# An antibody Fv against a Cytophagales RNA-binding protein

The starting design was an antibody Fv set against a helix and nearby loops of an RNA-binding protein from Cytophagales. The target sequence may represent one domain of that protein.

Target: MEKFTLQKDEDFIQLNDLMKVLNWVGSGGEAKQIILSEQVTVNGSIEMRVRRKLHSGDKVQWGDLSAEIS

Starting design: VH: QVQLVQSGGEVKKPGASVKVSCKASGYTFTDYRISWVRQAPGQGLEWMGWIDPKDGKTNYEQKFQGRVTMTTDTSTGTAYMELRSLTSDDTAVYYCARGLKRTKPPGGNGLLDVWGQGTTVTVSS VL: DIQLTQSPDSLAVSLGERATINCKSSQSVYDIFKGKNVLAWYQQKPGQPPKLLIYWASTRASGVPDRFSGSGSGTDFTLTISSLQAEDVAVYYCQQGYMLPYTFGGGTKVDIK

Predicted starting complex, target first:
Amino acid sequence: MEKFTLQKDEDFIQLNDLMKVLNWVGSGGEAKQIILSEQVTVNGSIEMRVRRKLHSGDKVQWGDLSAEIS
Amino acid sequence: QVQLVQSGGEVKKPGASVKVSCKASGYTFTDYRISWVRQAPGQGLEWMGWIDPKDGKTNYEQKFQGRVTMTTDTSTGTAYMELRSLTSDDTAVYYCARGLKRTKPPGGNGLLDVWGQGTTVTVSS
Amino acid sequence: DIQLTQSPDSLAVSLGERATINCKSSQSVYDIFKGKNVLAWYQQKPGQPPKLLIYWASTRASGVPDRFSGSGSGTDFTLTISSLQAEDVAVYYCQQGYMLPYTFGGGTKVDIK
């Protein structure tokens, strides 16, 4: 499980942006396609909202890749 | 035998609502999503959305967002689709259809293996 | 959204001859975790619901005759009826179940010449 730390002035990161920042995908368009293909879960539930706000404590999984927001 | 049996045809006036039922049998209802697909006379197939009976989660095609509500009753194995604010453009045969069984990892489940017999909804003034 | 373009819109084929139907998607429908193209073919006869013929682009559904086969990958897919029978007169649809919203091709009407 990878840890992602929010910047000191951020309350959240969007799901598509997280996937890009962690190099899970090469672009925002690729993130969107993967999210809409029902392959990504947030806190154990399939997430279909491309710009889902992720707050501290949220857990994201795509295949073998996973991250927790801190 | 896996079966989806739908409620009977309906005639409605513009502005009304319709609620179509889809009774599933022969399988574990909560293991599969139910999609709704409609077909206007002489036209092709149009996917409207799905409902997952496991948790009640739905996804609606954008054109129906705000007008459609999909629900399930897991105690009876029945799916429902309600379409509100009907117009003549909503005249169609409405099908329920079962998605493929969920797998791990998730994804790739949008293909439809068993279809109900269809429910004709006619909207006329 | 993924658009599916079927061709031809209609075709007439002599009994016992080959019918070929094409479906082109506007982008890939390949699921890398499953190693499958998430594409199906349906047969619809007048007054009946669609019936699944082929799923995952090339897997025949249970009870579907061997004369039906699916092939292709990526964005280009084909349904082949190797020896057309009278009962095969129908409209055929492709469908992608890979990316929301799920979409259907426009259909191909197959008749006997």

Every structure and every effect on binding described here was computed, not measured. Binder residues carry H: for the heavy chain or L: for the light chain, and target residues have no prefix. Numbering runs sequentially along each chain and follows no antibody scheme.

In the starting model, several binder loops converged on target E38. It formed a salt bridge with H:R33, a hydrogen bond with L:Y102 and a backbone-to-backbone hydrogen bond with H:G107. L:L100 lay against both E38 and M48 while bonding through its backbone to that of L36.

H:W50, H:K57 and H:N59 gathered around M48, and H:K57 also hydrogen-bonded to the backbone of I46. H:P106 rested on Q39 and I46. On the light-chain side, L:F33 covered Q39, W62 and G63, L:Y98 leaned on S37, and L:M99 met Q33 and L36.

## CDR-H3 and CDR-L1

The first design carried H:G107R in CDR-H3 and was inferior to the start by the score. Glycine had brought its backbone close enough to bond with that of E38, whereas the arginine variant could not be placed reliably. A long side chain may not have fitted so close an approach.

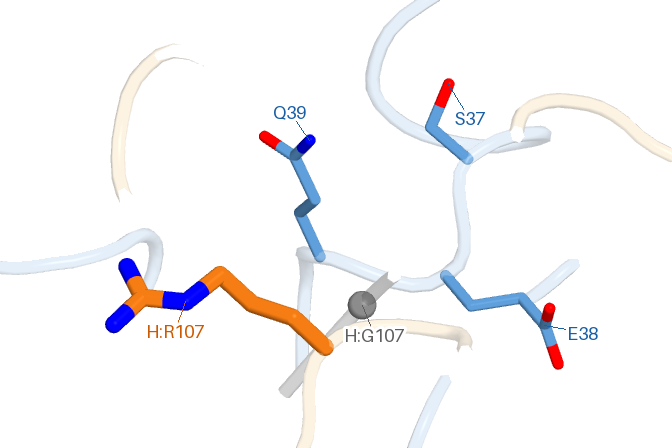
H:G107R laid onto the earlier pose near S37, E38 and Q39, with the old side chain gray, the new one orange and target residues blue. In every panel, a dashed line is a polar contact in that particular model; the description keeps to bonds found in a majority of the models.

L:F33I, in CDR-L1, scored about level with the start. Isoleucine only grazed Q39, W62 and G63, which the phenylalanine ring had covered, while L:Y98 gained a backbone hydrogen bond to S37. The gain may have offset the loss, or full coverage may have mattered little. The substitution was not kept.

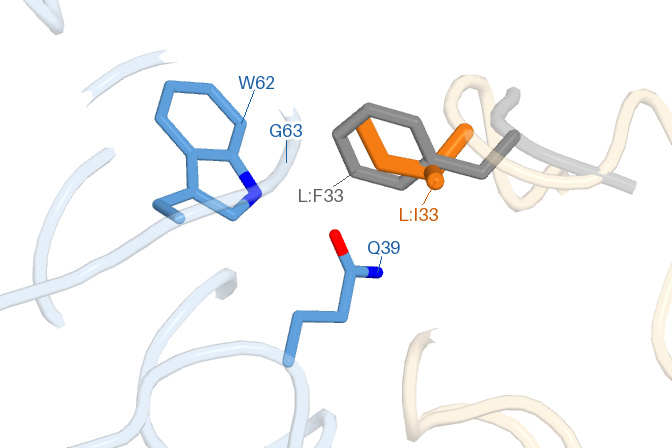
L:F33I beside target Q39, W62 and G63.

With H:G107D, the design was inferior to the start. No dependable pose remained to show the backbone bond to E38. Aspartate could have been repelled by that glutamate, but since both charges had now fared poorly here, a need for glycine's small size or backbone freedom was the simpler inference.

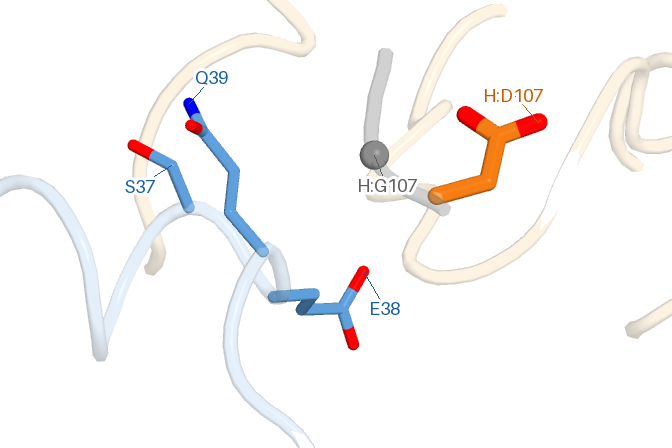
H:G107D with target S37, E38 and Q39.

## Around target E38 and Q39

The charge reversal H:R33E, in CDR-H1, proved far inferior to the start by the score. Arginine had paired with the carboxylate of E38, and with glutamate the placement of the Fv became uncertain. The likely cause was the exchange of an attraction for a repulsion at the centre of the interface.

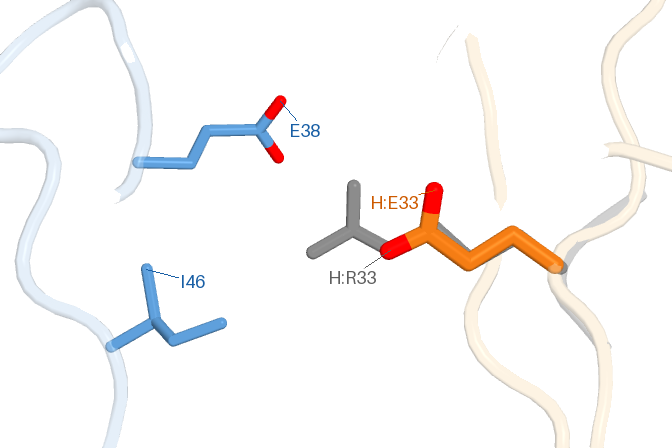
H:R33E laid onto the earlier pose, with target E38 and I46.

L:L100G, in CDR-L3, gave a design inferior to the start. Leucine had touched E38 and M48 and made a backbone bond to L36, but the variant had no trustworthy pose. Glycine can in principle make the same backbone bond, so the cost probably came from lost side-chain packing or a looser loop.

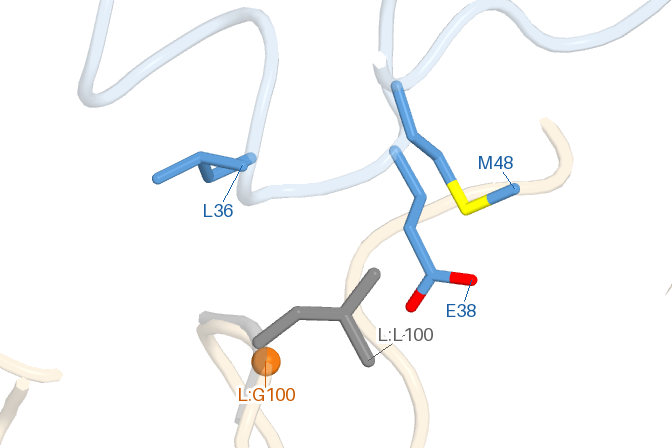
L:L100G placed on the earlier pose near target L36, E38 and M48.

The design with L:Y102H, in the same loop, was also inferior to the start. Tyrosine had hydrogen-bonded to E38, and the histidine variant settled into no clear position. Histidine can donate a hydrogen bond too, but its shorter side chain may have failed to reach the target.

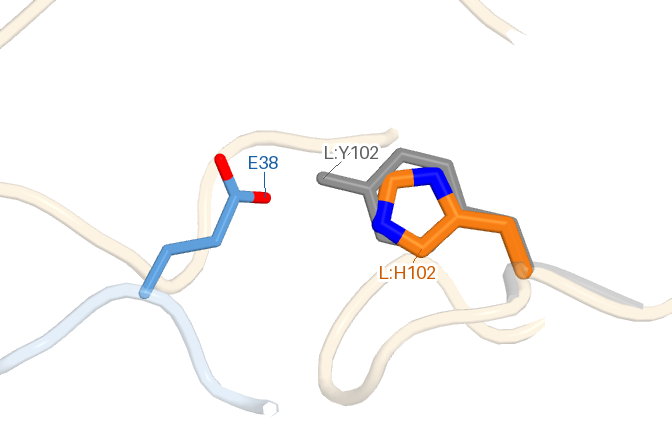
L:Y102H beside target E38.

Back in CDR-H3, H:P106E came out inferior to the start by the score. Proline had lain against Q39 and I46, while the glutamate variant gave no reliable arrangement. A carboxylate seemed a poor partner for nonpolar I46, and removing proline's ring may also have relaxed the loop.

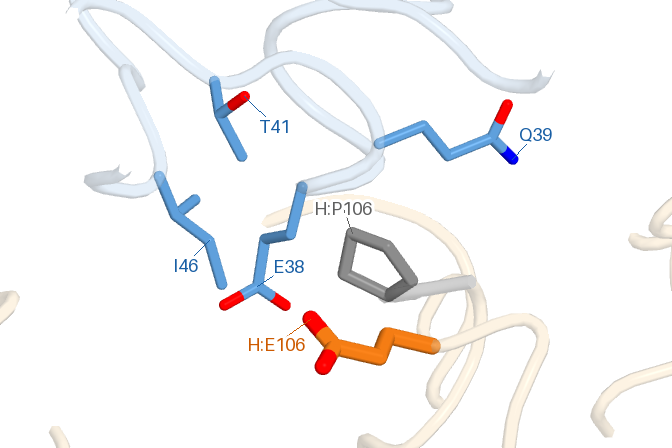
H:P106E laid onto the earlier pose, with target E38, Q39, T41 and I46.

H:P106S put a small, neutral residue at that position, and the result was likewise inferior to the start. Again no credible pose replaced the proline's contacts with Q39 and I46. Charge alone could not explain both results, which pointed toward proline's nonpolar ring or its restraint of the backbone next to H:G107.

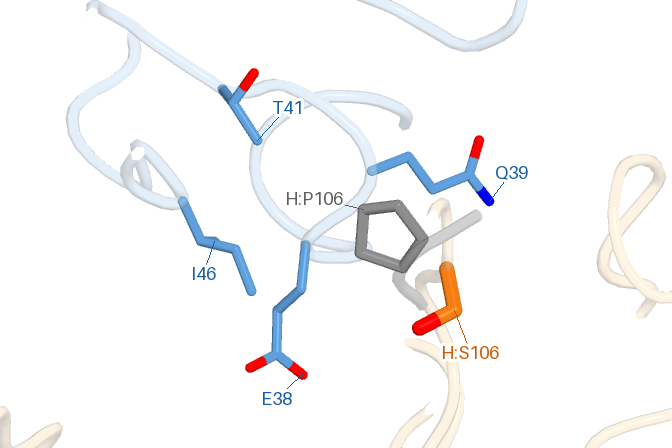
H:P106S overlaid on the earlier pose near target E38, Q39, T41 and I46.

By the score, L:Y102Q was inferior to the start. The tyrosine's bond to E38 gave way to a complex too uncertain to interpret. Glutamine, like histidine, offers a donor, so this position appeared to need more than polarity, perhaps the reach and broad ring of tyrosine. The start remained the best design so far.

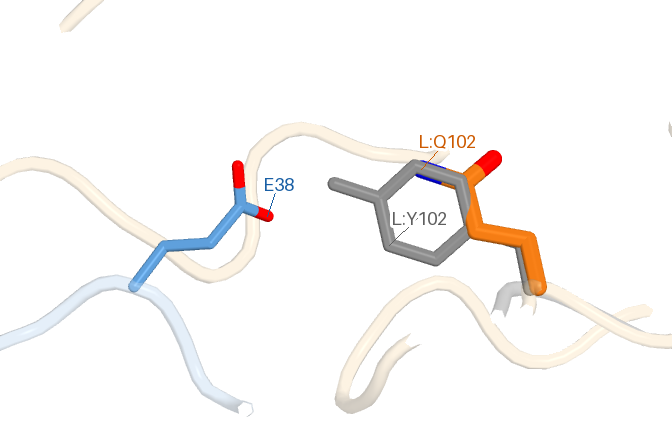
L:Y102Q laid onto the earlier pose beside target E38.

## The light-chain loops

L:Y98W, in CDR-L3, left the score about unchanged from the start. Tyrosine had rested on S37, but tryptophan lay against W62 and G63 and made a backbone-to-backbone hydrogen bond with D64, with the Fv in a different pose. Similar scores thus concealed different modelled ways of meeting the target. The substitution was not carried forward.

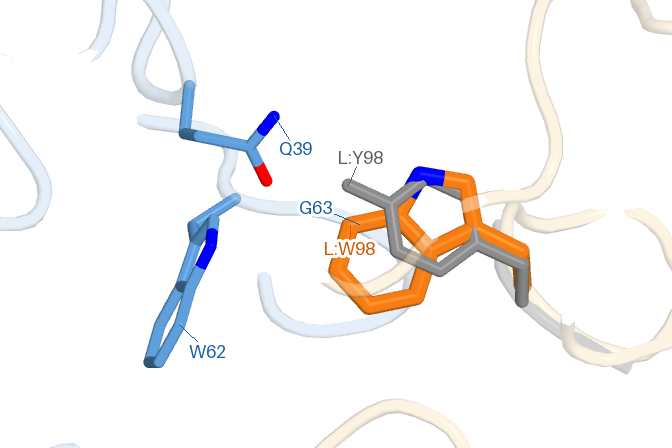
L:Y98W with target Q39, W62 and G63, the old binder laid onto the new pose.

L:Y98H, at the same position, was far superior to the start by the score. Histidine formed a hydrogen bond with S37, where tyrosine had only leaned, and L:Q27 gained another with Q33. The smaller polar ring may have let the light chain settle better against the target helix, though the shares of the two bonds could not be separated. This became the best design so far.

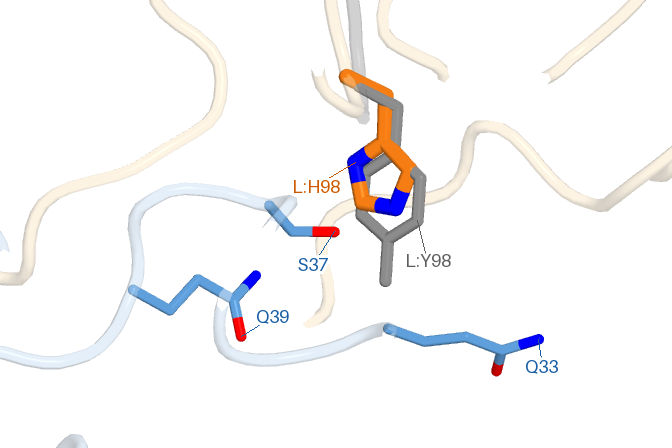
L:Y98H with target Q33, S37 and Q39.

Replacing that histidine through L:H98L made a design far inferior to the best so far. Leucine's side chain could not supply the hydrogen bond to S37, and no convincing pose emerged. This suggested that histidine's polarity or flat shape mattered, beyond its being smaller than tyrosine. L:H98 was retained.

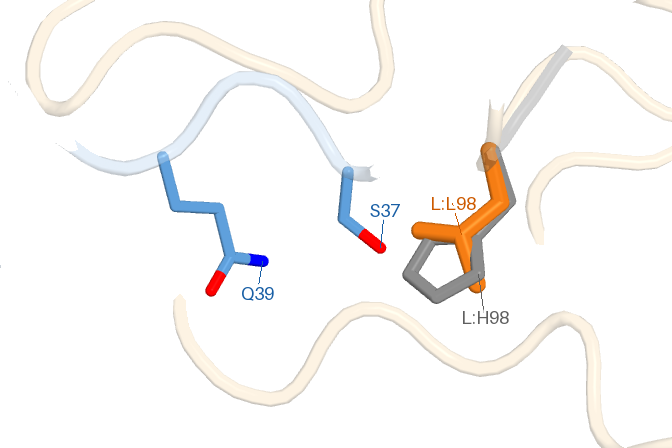
L:H98L placed on the earlier pose near target S37 and Q39.

The L:L100E design was inferior to the best so far by a wide margin. Leucine had fitted against E38 and M48, with its backbone bonded to L36, whereas glutamate left the pose unresolved. An acid beside E38 was probably unfavorable. Together with the glycine result, this argued for nonpolar bulk at the position.

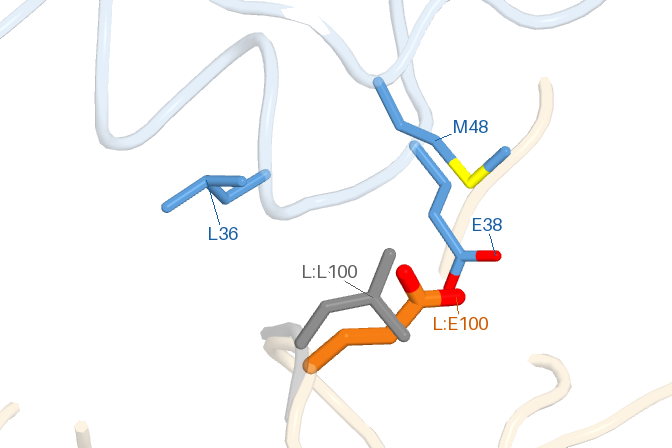
L:L100E laid onto the earlier pose, with target L36, E38 and M48.

In CDR-L1, L:F33P also scored as far inferior to the best design so far. Phenylalanine had covered Q39, W62 and G63, and the proline variant could not be positioned with confidence. Isoleucine had been tolerated in the starting design despite little contact, so lost packing seemed an incomplete explanation. Proline may have distorted the loop's backbone.

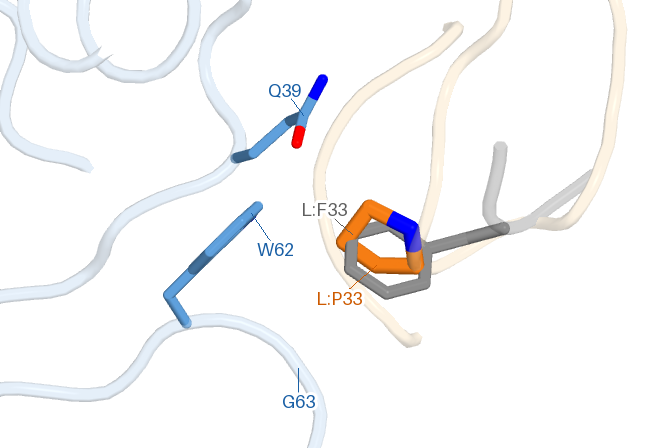
L:F33P beside target Q39, W62 and G63.

## Target M48 and neighboring E38

H:N59Y, in CDR-H2, yielded a design superior to the best so far. Both asparagine and tyrosine lay against M48, so the contacts alone did not explain the gain. An aromatic ring plausibly offered methionine a broader, less polar surface than a small amide did. The best design so far now carried both H:N59Y and L:Y98H.

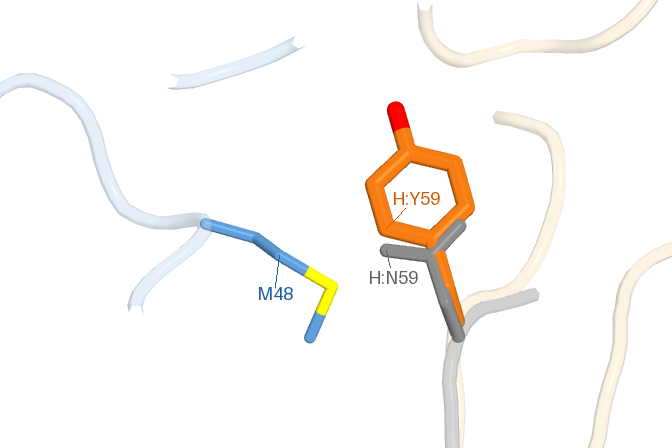
H:N59Y beside target M48.

With H:Y59H, the design was far inferior to that double variant. Histidine barely reached M48, on which tyrosine had rested. A ring as such was apparently insufficient, and the smaller, more polar imidazole probably covered the methionine poorly. H:Y59 stayed.

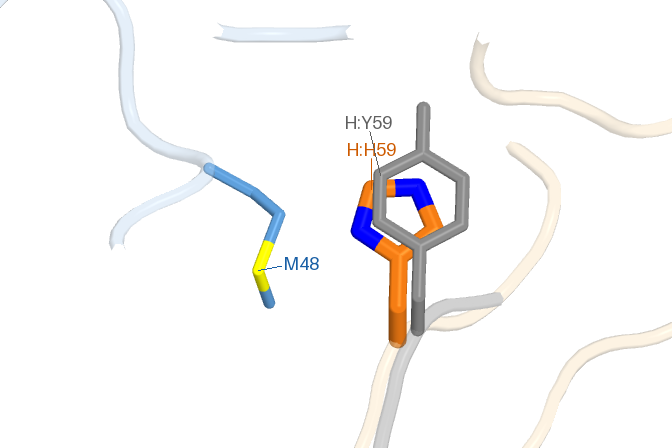
H:Y59H beside target M48.

L:Y102R, in CDR-L3, was inferior by the score to the best design so far and was not kept. In that design, tyrosine both hydrogen-bonded to E38 and lay against it. Arginine made a salt bridge instead, but a hydrogen bond from H:W50 to E38, present by this stage, was lost. Since E38 already had H:R33 as a partner, a second positive charge may have added too little to repay the disturbance.

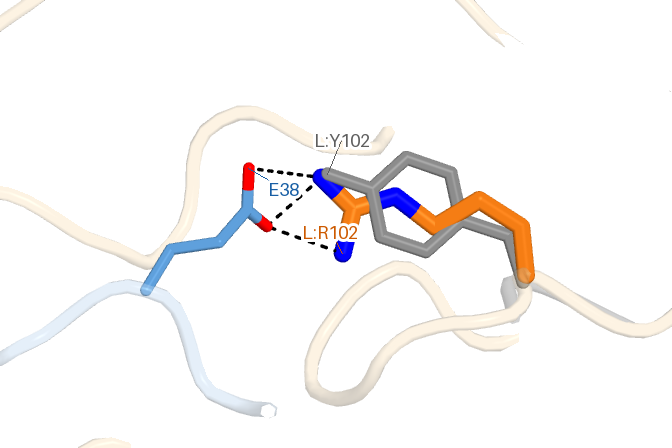
L:Y102R beside target E38.

## The interface as a whole

The best design overall combined L:Y98H with H:N59Y. It was far superior to the start by the score, and its interface was predicted with confidence.

Final design: VH: QVQLVQSGGEVKKPGASVKVSCKASGYTFTDYRISWVRQAPGQGLEWMGWIDPKDGKTYYEQKFQGRVTMTTDTSTGTAYMELRSLTSDDTAVYYCARGLKRTKPPGGNGLLDVWGQGTTVTVSS VL: DIQLTQSPDSLAVSLGERATINCKSSQSVYDIFKGKNVLAWYQQKPGQPPKLLIYWASTRASGVPDRFSGSGSGTDFTLTISSLQAEDVAVYYCQQGHMLPYTFGGGTKVDIK

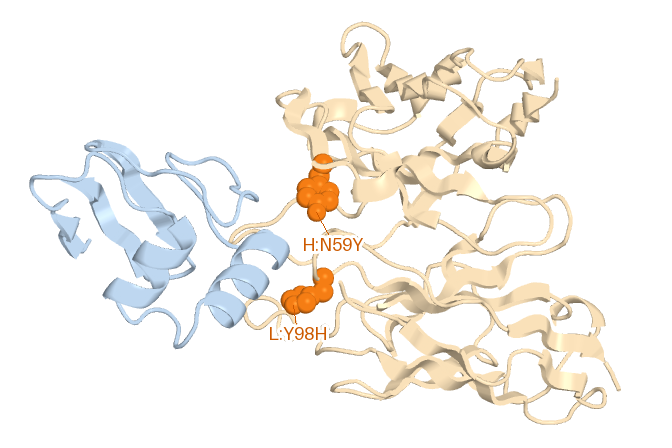
The whole final complex, with the target pale blue, the binder pale orange and the side chains from H:N59Y and L:Y98H as orange spheres.

The predictions favored a binder built around target E38, with a positive charge at H:R33, hydrogen bonds from L:Y102 and H:W50, and a close backbone approach at H:G107. Tyrosine at L:Y102 outscored every replacement tried, even one that formed a salt bridge. Proline was preferred at H:P106, against Q39 and I46, and the nonpolar bulk of leucine at L:L100, against E38 and M48.

Around that centre, the predictions favored a compact hydrogen-bonding ring at L:H98 for S37 and a broad aromatic side chain at H:Y59 for M48. L:F33 tolerated another hydrophobic residue, isoleucine. H:W50, H:K57, L:Q27 and L:M99 also touched the target but were never varied, so their preferences remained unknown.

The changes to avoid, on these predictions, were acidic residues near E38, replacement of the proline or glycine at H:P106 and H:G107, removal of the L:L100 side chain, leucine in place of L:H98, histidine in place of H:Y59, and proline in place of L:F33.